Researcher: The target is the phytanoyl-CoA dioxygenase PhyH from Micromonosporaceae.

Target sequence: MDHGEVGMLFLSAVDPGQGAQQPHFDAGVYPLPREVEAETNVIWALDDFTADNGATLVAPGSHRWAAARQPAADELVPVVMPAGHALVYSGRLWHAAGHNRSRATRRALICEHVLPWLRPADNHILATGVEGLRTIGPQLRRLTGVAMASEYLGLVAGRDSELWLTERP

Starting minibinder sequence: MSDEEFERIIKQAIVVYRKMMEQGLLNVPEGMVGRDGNTFIFEITYDNGEIERVRIDVSEEELEAV

In silico complex, binder last:
Amino acid sequence: MDHGEVGMLFLSAVDPGQGAQQPHFDAGVYPLPREVEAETNVIWALDDFTADNGATLVAPGSHRWAAARQPAADELVPVVMPAGHALVYSGRLWHAAGHNRSRATRRALICEHVLPWLRPADNHILATGVEGLRTIGPQLRRLTGVAMASEYLGLVAGRDSELWLTERP
Amino acid sequence: MSDEEFERIIKQAIVVYRKMMEQGLLNVPEGMVGRDGNTFIFEITYDNGEIERVRIDVSEEELEAV
Repeated sequence: MDHGEVGMLFLSAVDPGQGAQQPHFDAGVYPLPREVEAETNVIWALDDFTADNGATLVAPGSHRWAAARQPAADELVPVVMPAGHALVYSGRLWHAAGHNRSRATRRALICEHVLPWLRPADNHILATGVEGLRTIGPQLRRLTGVAMASEYLGLVAGRDSELWLTERP
Repeated sequence: MSDEEFERIIKQAIVVYRKMMEQGLLNVPEGMVGRDGNTFIFEITYDNGEIERVRIDVSEEELEAV
């Protein structure tokens, strides 16, 4: 299954003094059994990630934990990495933004890629619009979720969505 | 960051993800990605304690094709 078919992309910033996030796993937004690998995500460090500047905390190996297990505070460790490096992780991984005790904002680029038959958190089709969808490249267009997810998912009035988009009735 | 740099990072993420899927890494292990120039190095730790390093080369041609 290709997790890169529908995506969510955003800039994440943790400001000085901002407290730690509650631990979560990204796929938990879907009403699916935890065993389903609904998404694979990437966090790109735009600033150095340090123990004290709000770097992402992860519970190592937690993507394999049973549904009832939640992380204890001492199971969460900061992902320390220089700017330009990335963490690639399953949407089942328990993690949180850490507490930023430094004086500078910590920035990251987050790329979430979900199964193509799932509704993405943002409505990229509406946000981009028909004219925008016609002008962006095919890789970016697929990430909006406008393409057919399977043989029958995504039709526009009985027609393939990308044919509808490019051919006009 | 510049619009060009931002777009490049997005394209890199897409290419890296696609290569992971093509290599059969559907249940993504916990790991870290580092860089050695234009190569991404994914260090994977498996349940049995074995460590694998996967080199993911991202060419300019591949970035332009995104």

Modeller: All structures and binding effects here are computed estimates that only experiments could confirm.

Researcher: Tell me whether the binder variant p.Ile9Val + p.Ile14Asn gains or loses affinity for the target.

Modeller: It is predicted to lose affinity. Both mutations remove hydrophobic bulk from the binder's first helix. Neither the starting design nor this variant settles into a reliable pose, so contacts cannot explain the loss. The starting design remains the incumbent.

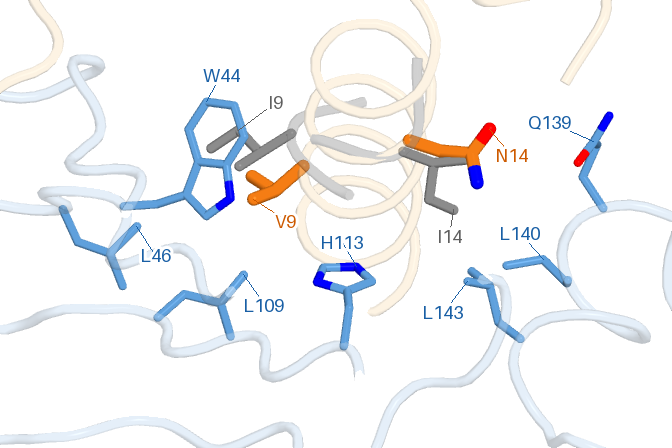
Close-up of p.Ile9Val + p.Ile14Asn with target Trp44, Leu46 and Leu109, showing old side chains in gray, new ones in orange and target residues in blue. These views use one predicted model apiece and draw its polar contacts as dashes; the discussion ignores those that don't recur across predictions.

Researcher: Would p.Tyr17Lys strengthen how the binder grips the target?

Modeller: No, the modelled grip weakens, and the mutation is dropped. A flexible, charged chain replaces an aromatic ring on the same helix. Losing that flat packing surface may matter, but the binding position is still uncertain.

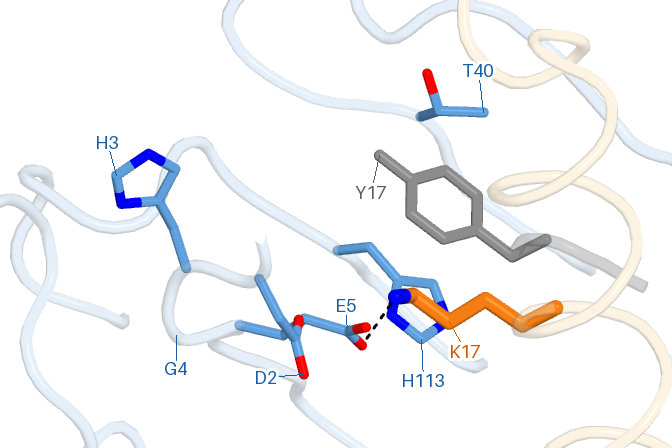
Close-up of p.Tyr17Lys with target Glu5, Thr40 and His113.

Researcher: What is the expected binding outcome of p.Val33Leu?

Modeller: Probably unchanged binding, so the incumbent stays. Leucine keeps this position in the binder's first strand hydrophobic and adds a carbon, but no dependable pose emerges.

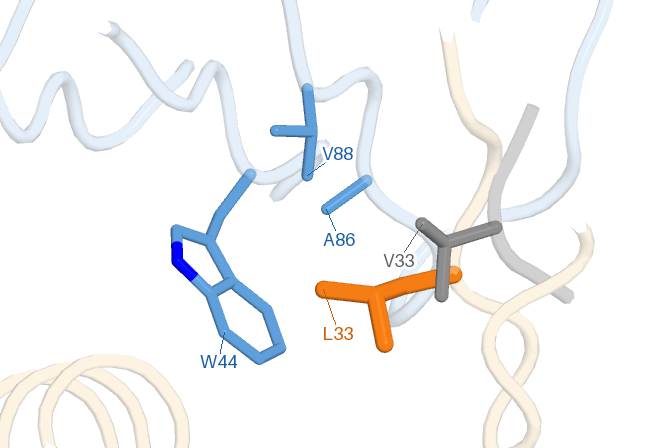
Close-up of p.Val33Leu with target Trp44, Ala86 and Val88.

Researcher: Would p.Met1Ile tighten or loosen the grip?

Modeller: Loosen it, according to the prediction, so methionine stays. The mutation puts a branched side chain at the binder's N-terminal tip. With the docking unresolved, there is no evident structural reason for the loss.

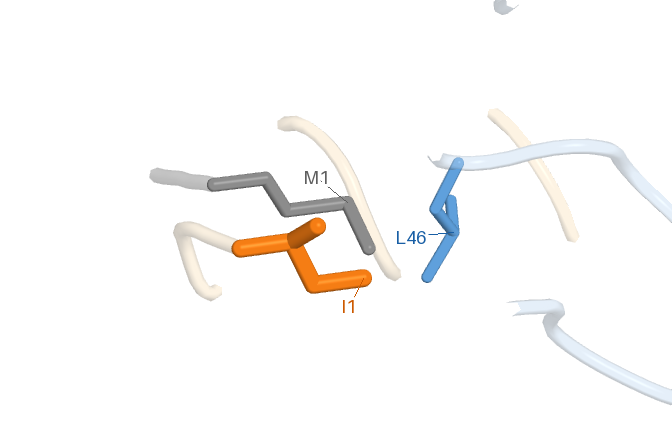
Close-up of p.Met1Ile with target Leu46.

Researcher: Does the binder bind the target better with p.Met32Glu?

Modeller: No, it is predicted to bind worse, and the incumbent holds. Glutamate brings a negative charge to a hydrophobic position in the first strand. Burying it would be costly, though neither pose is firm enough to show whether that happens.

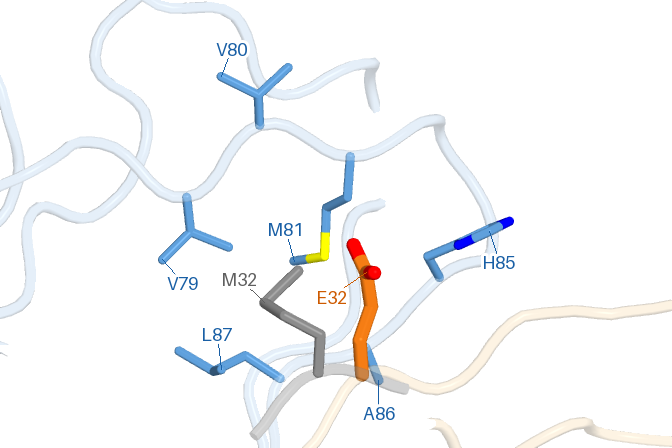
Close-up of p.Met32Glu with target Val79, Met81 and Leu87.

Researcher: If we swap in p.Arg35Met, does the binder hold on any differently?

Modeller: Not really; the computed hold is much as before, and the mutation is not kept. It removes a positive charge farther along that strand while retaining a long side chain. The binder still has no clear placement.

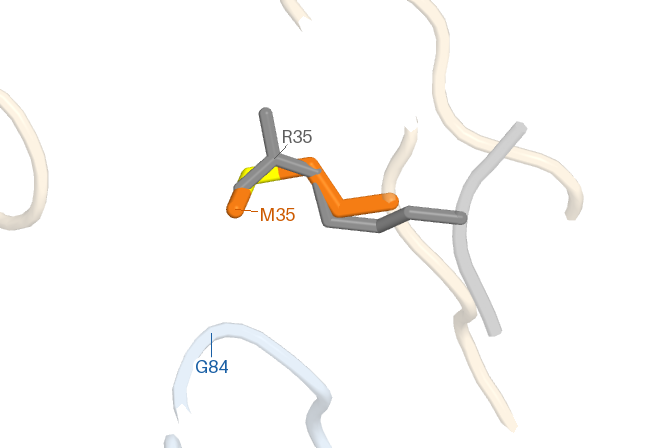
Close-up of p.Arg35Met with target Gly84.

Researcher: Does p.Val33Asp gain or lose affinity?

Modeller: It loses predicted affinity and is set aside. Again there are no trustworthy contacts. Since leucine is tolerated here, I infer that the position prefers a hydrophobic side chain to aspartate, which is charged and also poorly suited to strands.

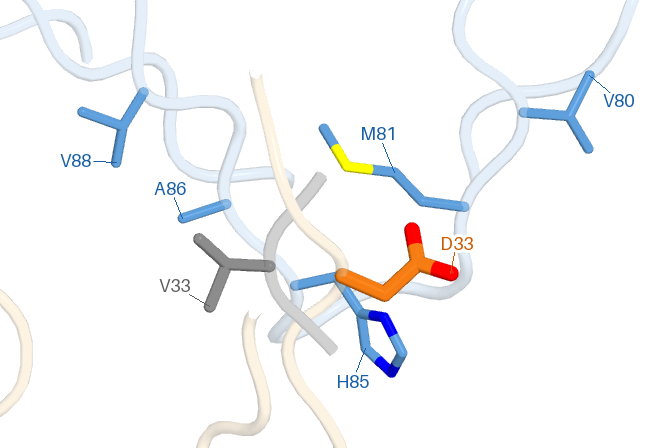
Close-up of p.Val33Asp with target His85, Ala86 and Val88.

Researcher: Would p.Val33Ile + p.Phe42Tyr strengthen the grip?

Modeller: Yes, predicted binding strengthens greatly, and this variant becomes the incumbent. A well-defined pose now appears. Binder Ile33 rests against target Trp44, Ala86 and Val88, and its backbone hydrogen-bonds to that of Ala86, as when neighboring strands pair. Binder Tyr42, in the second strand, also lies against target Val88.

Isoleucine keeps valine's strand-friendly branching, which leucine lacks, while offering more hydrophobic surface. Tyrosine keeps the aromatic ring and adds a hydroxyl. Both plausibly suit this nonpolar patch, but they arrive together, so neither can take the credit alone.

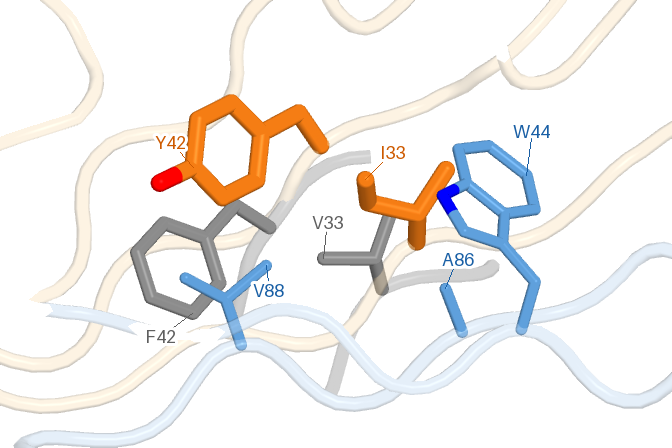
Close-up of p.Val33Ile + p.Phe42Tyr with target Trp44, Ala86 and Val88.

Researcher: What binding outcome is expected from adding p.Gly34Ile?

Modeller: Probably improved binding, and it joins the two earlier mutations in a new incumbent. Binder Gly34 only grazes target His85, whereas isoleucine packs against it. Binder Tyr17 also gains contact with target Val42. Replacing flexible glycine with a branched residue likely both fills a gap and steadies the first strand.

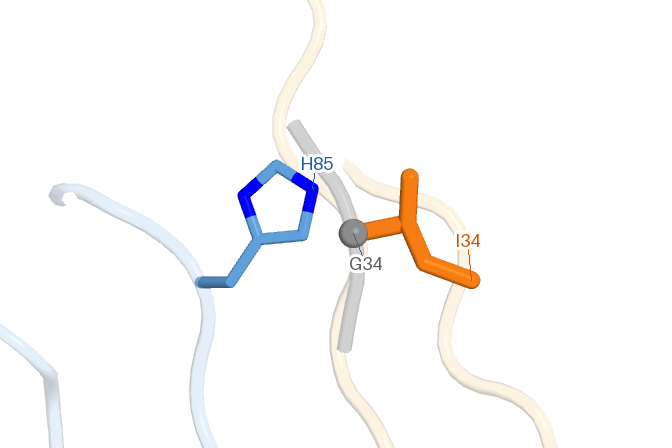
Close-up of p.Gly34Ile with target His85.

Researcher: Would p.Ile34Val then tighten or loosen the grip?

Modeller: Neither, likely, so the incumbent keeps isoleucine. Valine still reaches target His85. That suggests a branched hydrophobic side chain is enough here, and isoleucine's extra carbon adds little.

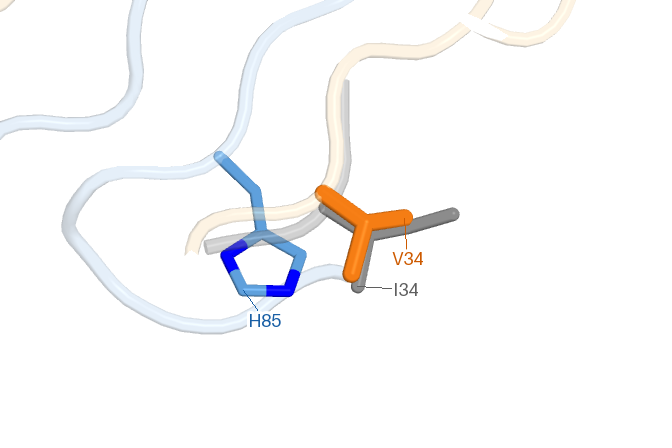
Close-up of p.Ile34Val with target His85.

Researcher: Does the binder do better with p.Tyr17Gln + p.Gly31Lys?

Modeller: No, it is predicted to bind far worse, and both mutations are discarded. Binder Tyr17 packs against target Val42, Cys111 and His113 and hydrogen-bonds to the Glu112 backbone. Glutamine loses that bond and the His113 packing, although it retains Val42 and Cys111, touches Trp44, and hydrogen-bonds to Trp44 and His113. Binder Lys31 preserves glycine's backbone bond with target Val88 and adds packing there.

Elsewhere, binder Glu30 gains a hydrogen bond to the target Gly61 backbone, and binder Met32 meets target Val79. However, binder Ile14 leaves target Leu9, and binder Asp47 loses its hydrogen bond to target His63. The new contacts apparently cannot make up for the missing ring, crowding at position 31, or both.

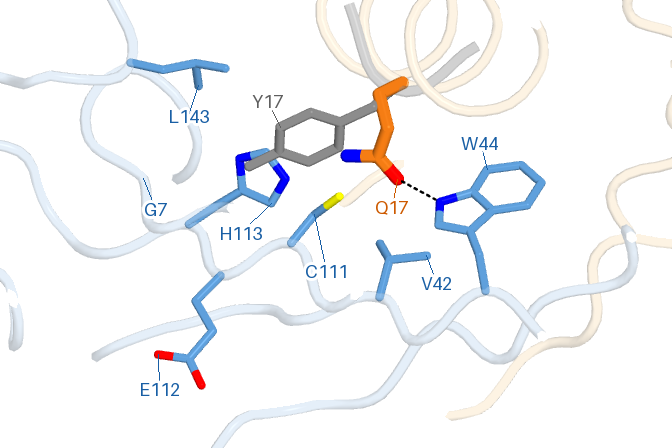
Close-up of p.Tyr17Gln with target Val42, Trp44, Cys111, Glu112 and His113.

Researcher: If we swap in p.Met21Tyr, does the hold change?

Modeller: Not really; the predicted hold is about the same, and the incumbent stays. Met21, on the binder's first helix, touches target Glu5, His113 and Leu143. Tyrosine keeps Glu5 and His113 but gives up Leu143, while binder Tyr17 slips off target Val42. The ring's broad surface may offset those losses.

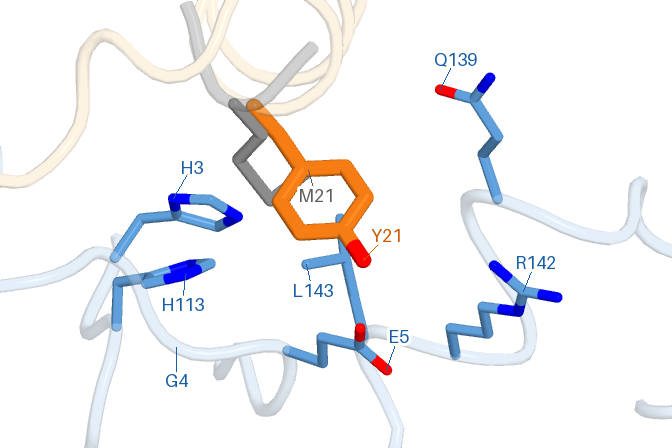
Close-up of p.Met21Tyr with target Glu5, His113 and Leu143.

Researcher: Tell me whether p.Ile34Val + p.Phe40Ile gains or loses affinity.

Modeller: It loses a great deal of predicted affinity and is not carried forward. Binder Val34 maintains the contact with target His85. Phe40, in the binder's second strand, packs against target Trp44, but isoleucine there makes no lasting target contact. A new contact between binder Leu26 and target Thr40 does not rescue it.

Because p.Ile34Val alone makes little difference, p.Phe40Ile is the likely cause. Being hydrophobic seems insufficient here without the ring's reach and shape.

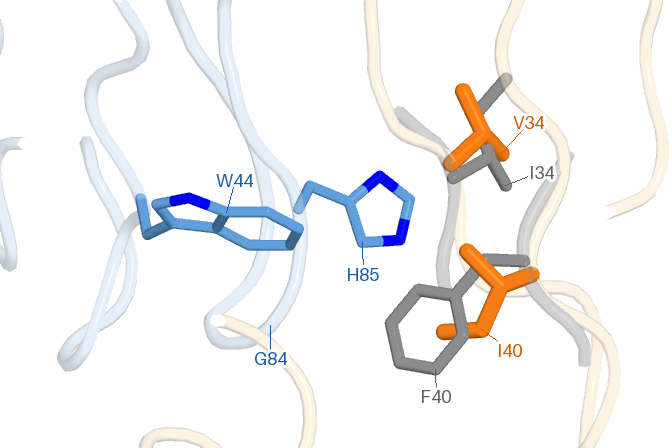
Close-up of p.Ile34Val + p.Phe40Ile with target Trp44, Gly84 and His85.

Researcher: Would p.Glu30Phe + p.Gly31Tyr strengthen the grip?

Modeller: No, the modelled grip weakens sharply, and the incumbent stands. Glu30, in the binder's first strand, only brushes target His63 and Val88, while phenylalanine packs against target Leu87 and Leu93. Binder Tyr31 keeps the backbone bond to target Val88 and also leans on that residue. Yet binder Asp47 loses both its hydrogen bond to target His63 and its packing against Arg64.

That hydrogen bond also disappears in the Lys31 variant, so a large side chain at position 31 may displace the Asp47 loop. This remains an inference, since neither variant changes Gly31 alone.

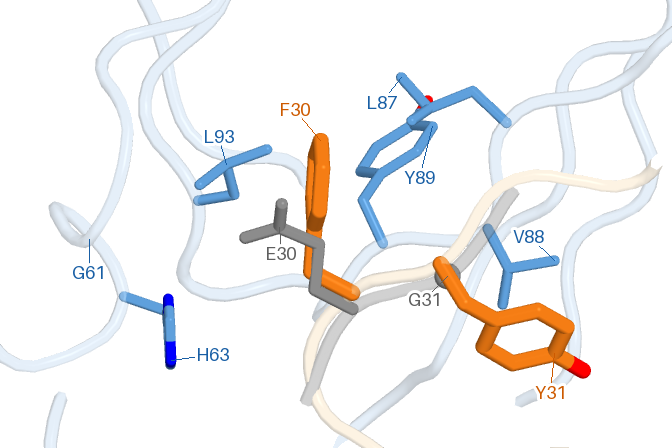
Close-up of p.Glu30Phe + p.Gly31Tyr with target His63, Leu87, Val88 and Leu93.

Researcher: What is the expected outcome of p.Arg35Lys?

Modeller: Probably unchanged binding, so arginine stays. Both long, positively charged side chains lie against target Gly84, although binder Ile9 loses its own contact with that residue. Arginine's particular head group appears dispensable, consistent with the earlier neutral result for methionine.

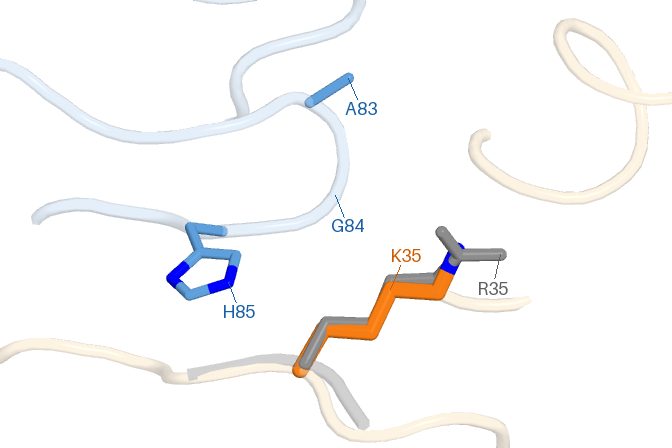
Close-up of p.Arg35Lys with target Ala83, Gly84 and His85.

Researcher: Would p.Phe6Met + p.Glu30Gln tighten or loosen the grip?

Modeller: Neither, in the prediction, and the incumbent is retained. On the binder's first helix, Met6 packs against target Leu46 and Arg107 just as phenylalanine does. Binder Gln30 engages more than glutamate, hydrogen-bonding to target His63 and packing against His63 and Tyr89. Meanwhile, binder Tyr17 loses target Val42. The effects may each be small, or they may cancel.

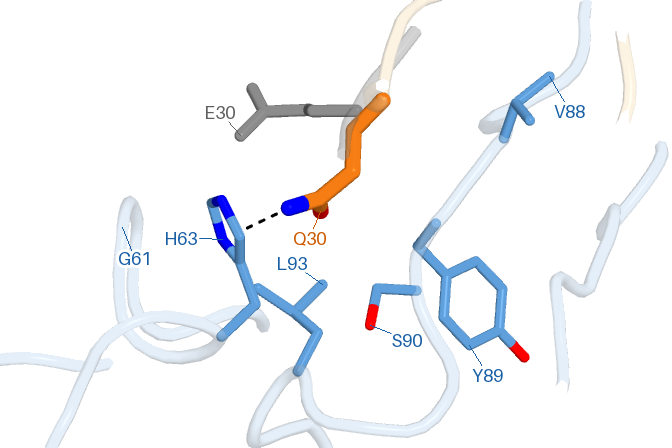
Close-up of p.Glu30Gln with target His63, Val88 and Tyr89.

Researcher: Which design comes out best overall?

Modeller: The one carrying p.Val33Ile + p.Gly34Ile + p.Phe42Tyr. It is predicted to bind far better than the starting design, with a confidently modelled interface.

Final sequence: MSDEEFERIIKQAIVVYRKMMEQGLLNVPEGMIIRDGNTFIYEITYDNGEIERVRIDVSEEELEAV

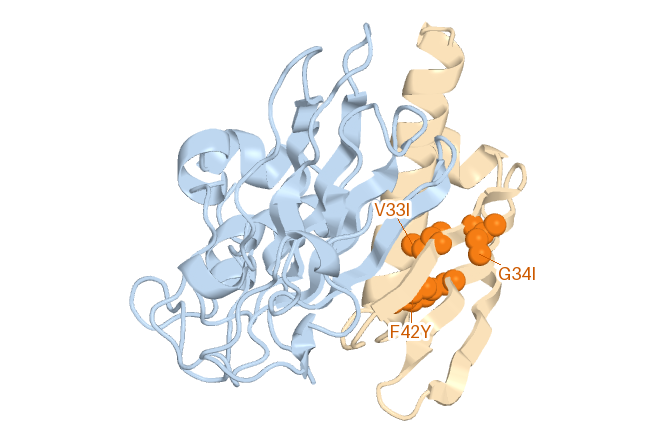
The whole final complex, with the target in pale blue, the binder in pale orange and side chains that differ from the start as orange spheres.

Researcher: What does this target want from a binder?

Modeller: The predictions favor a binder strand paired with the target's, through backbone hydrogen bonds from binder Gly31 to target Val88 and binder Ile33 to target Ala86. Hydrophobic side chains support that pairing: methionine at 32 against target Leu87, isoleucine at 33 against Trp44, Ala86 and Val88, and isoleucine or valine at 34 against His85.

They also favor aromatic rings nearby, with binder Phe40 on target Trp44, binder Tyr42 on target Val88, and binder Tyr17 among target Val42, Cys111 and His113. In the loop, binder Asp47 supplies a polar anchor, hydrogen-bonding to target His63 and forming a salt bridge with Arg64. Binder positions 21 and 35 tolerate the replacements tried, as do 6 and 30 when changed together to methionine and glutamine.

The predictions argue against acidic residues at binder positions 32 and 33, against losing the rings at 17 and 40, and, more tentatively, against bulk at 31. Added contacts offer no assured gain, especially when existing ones are disturbed.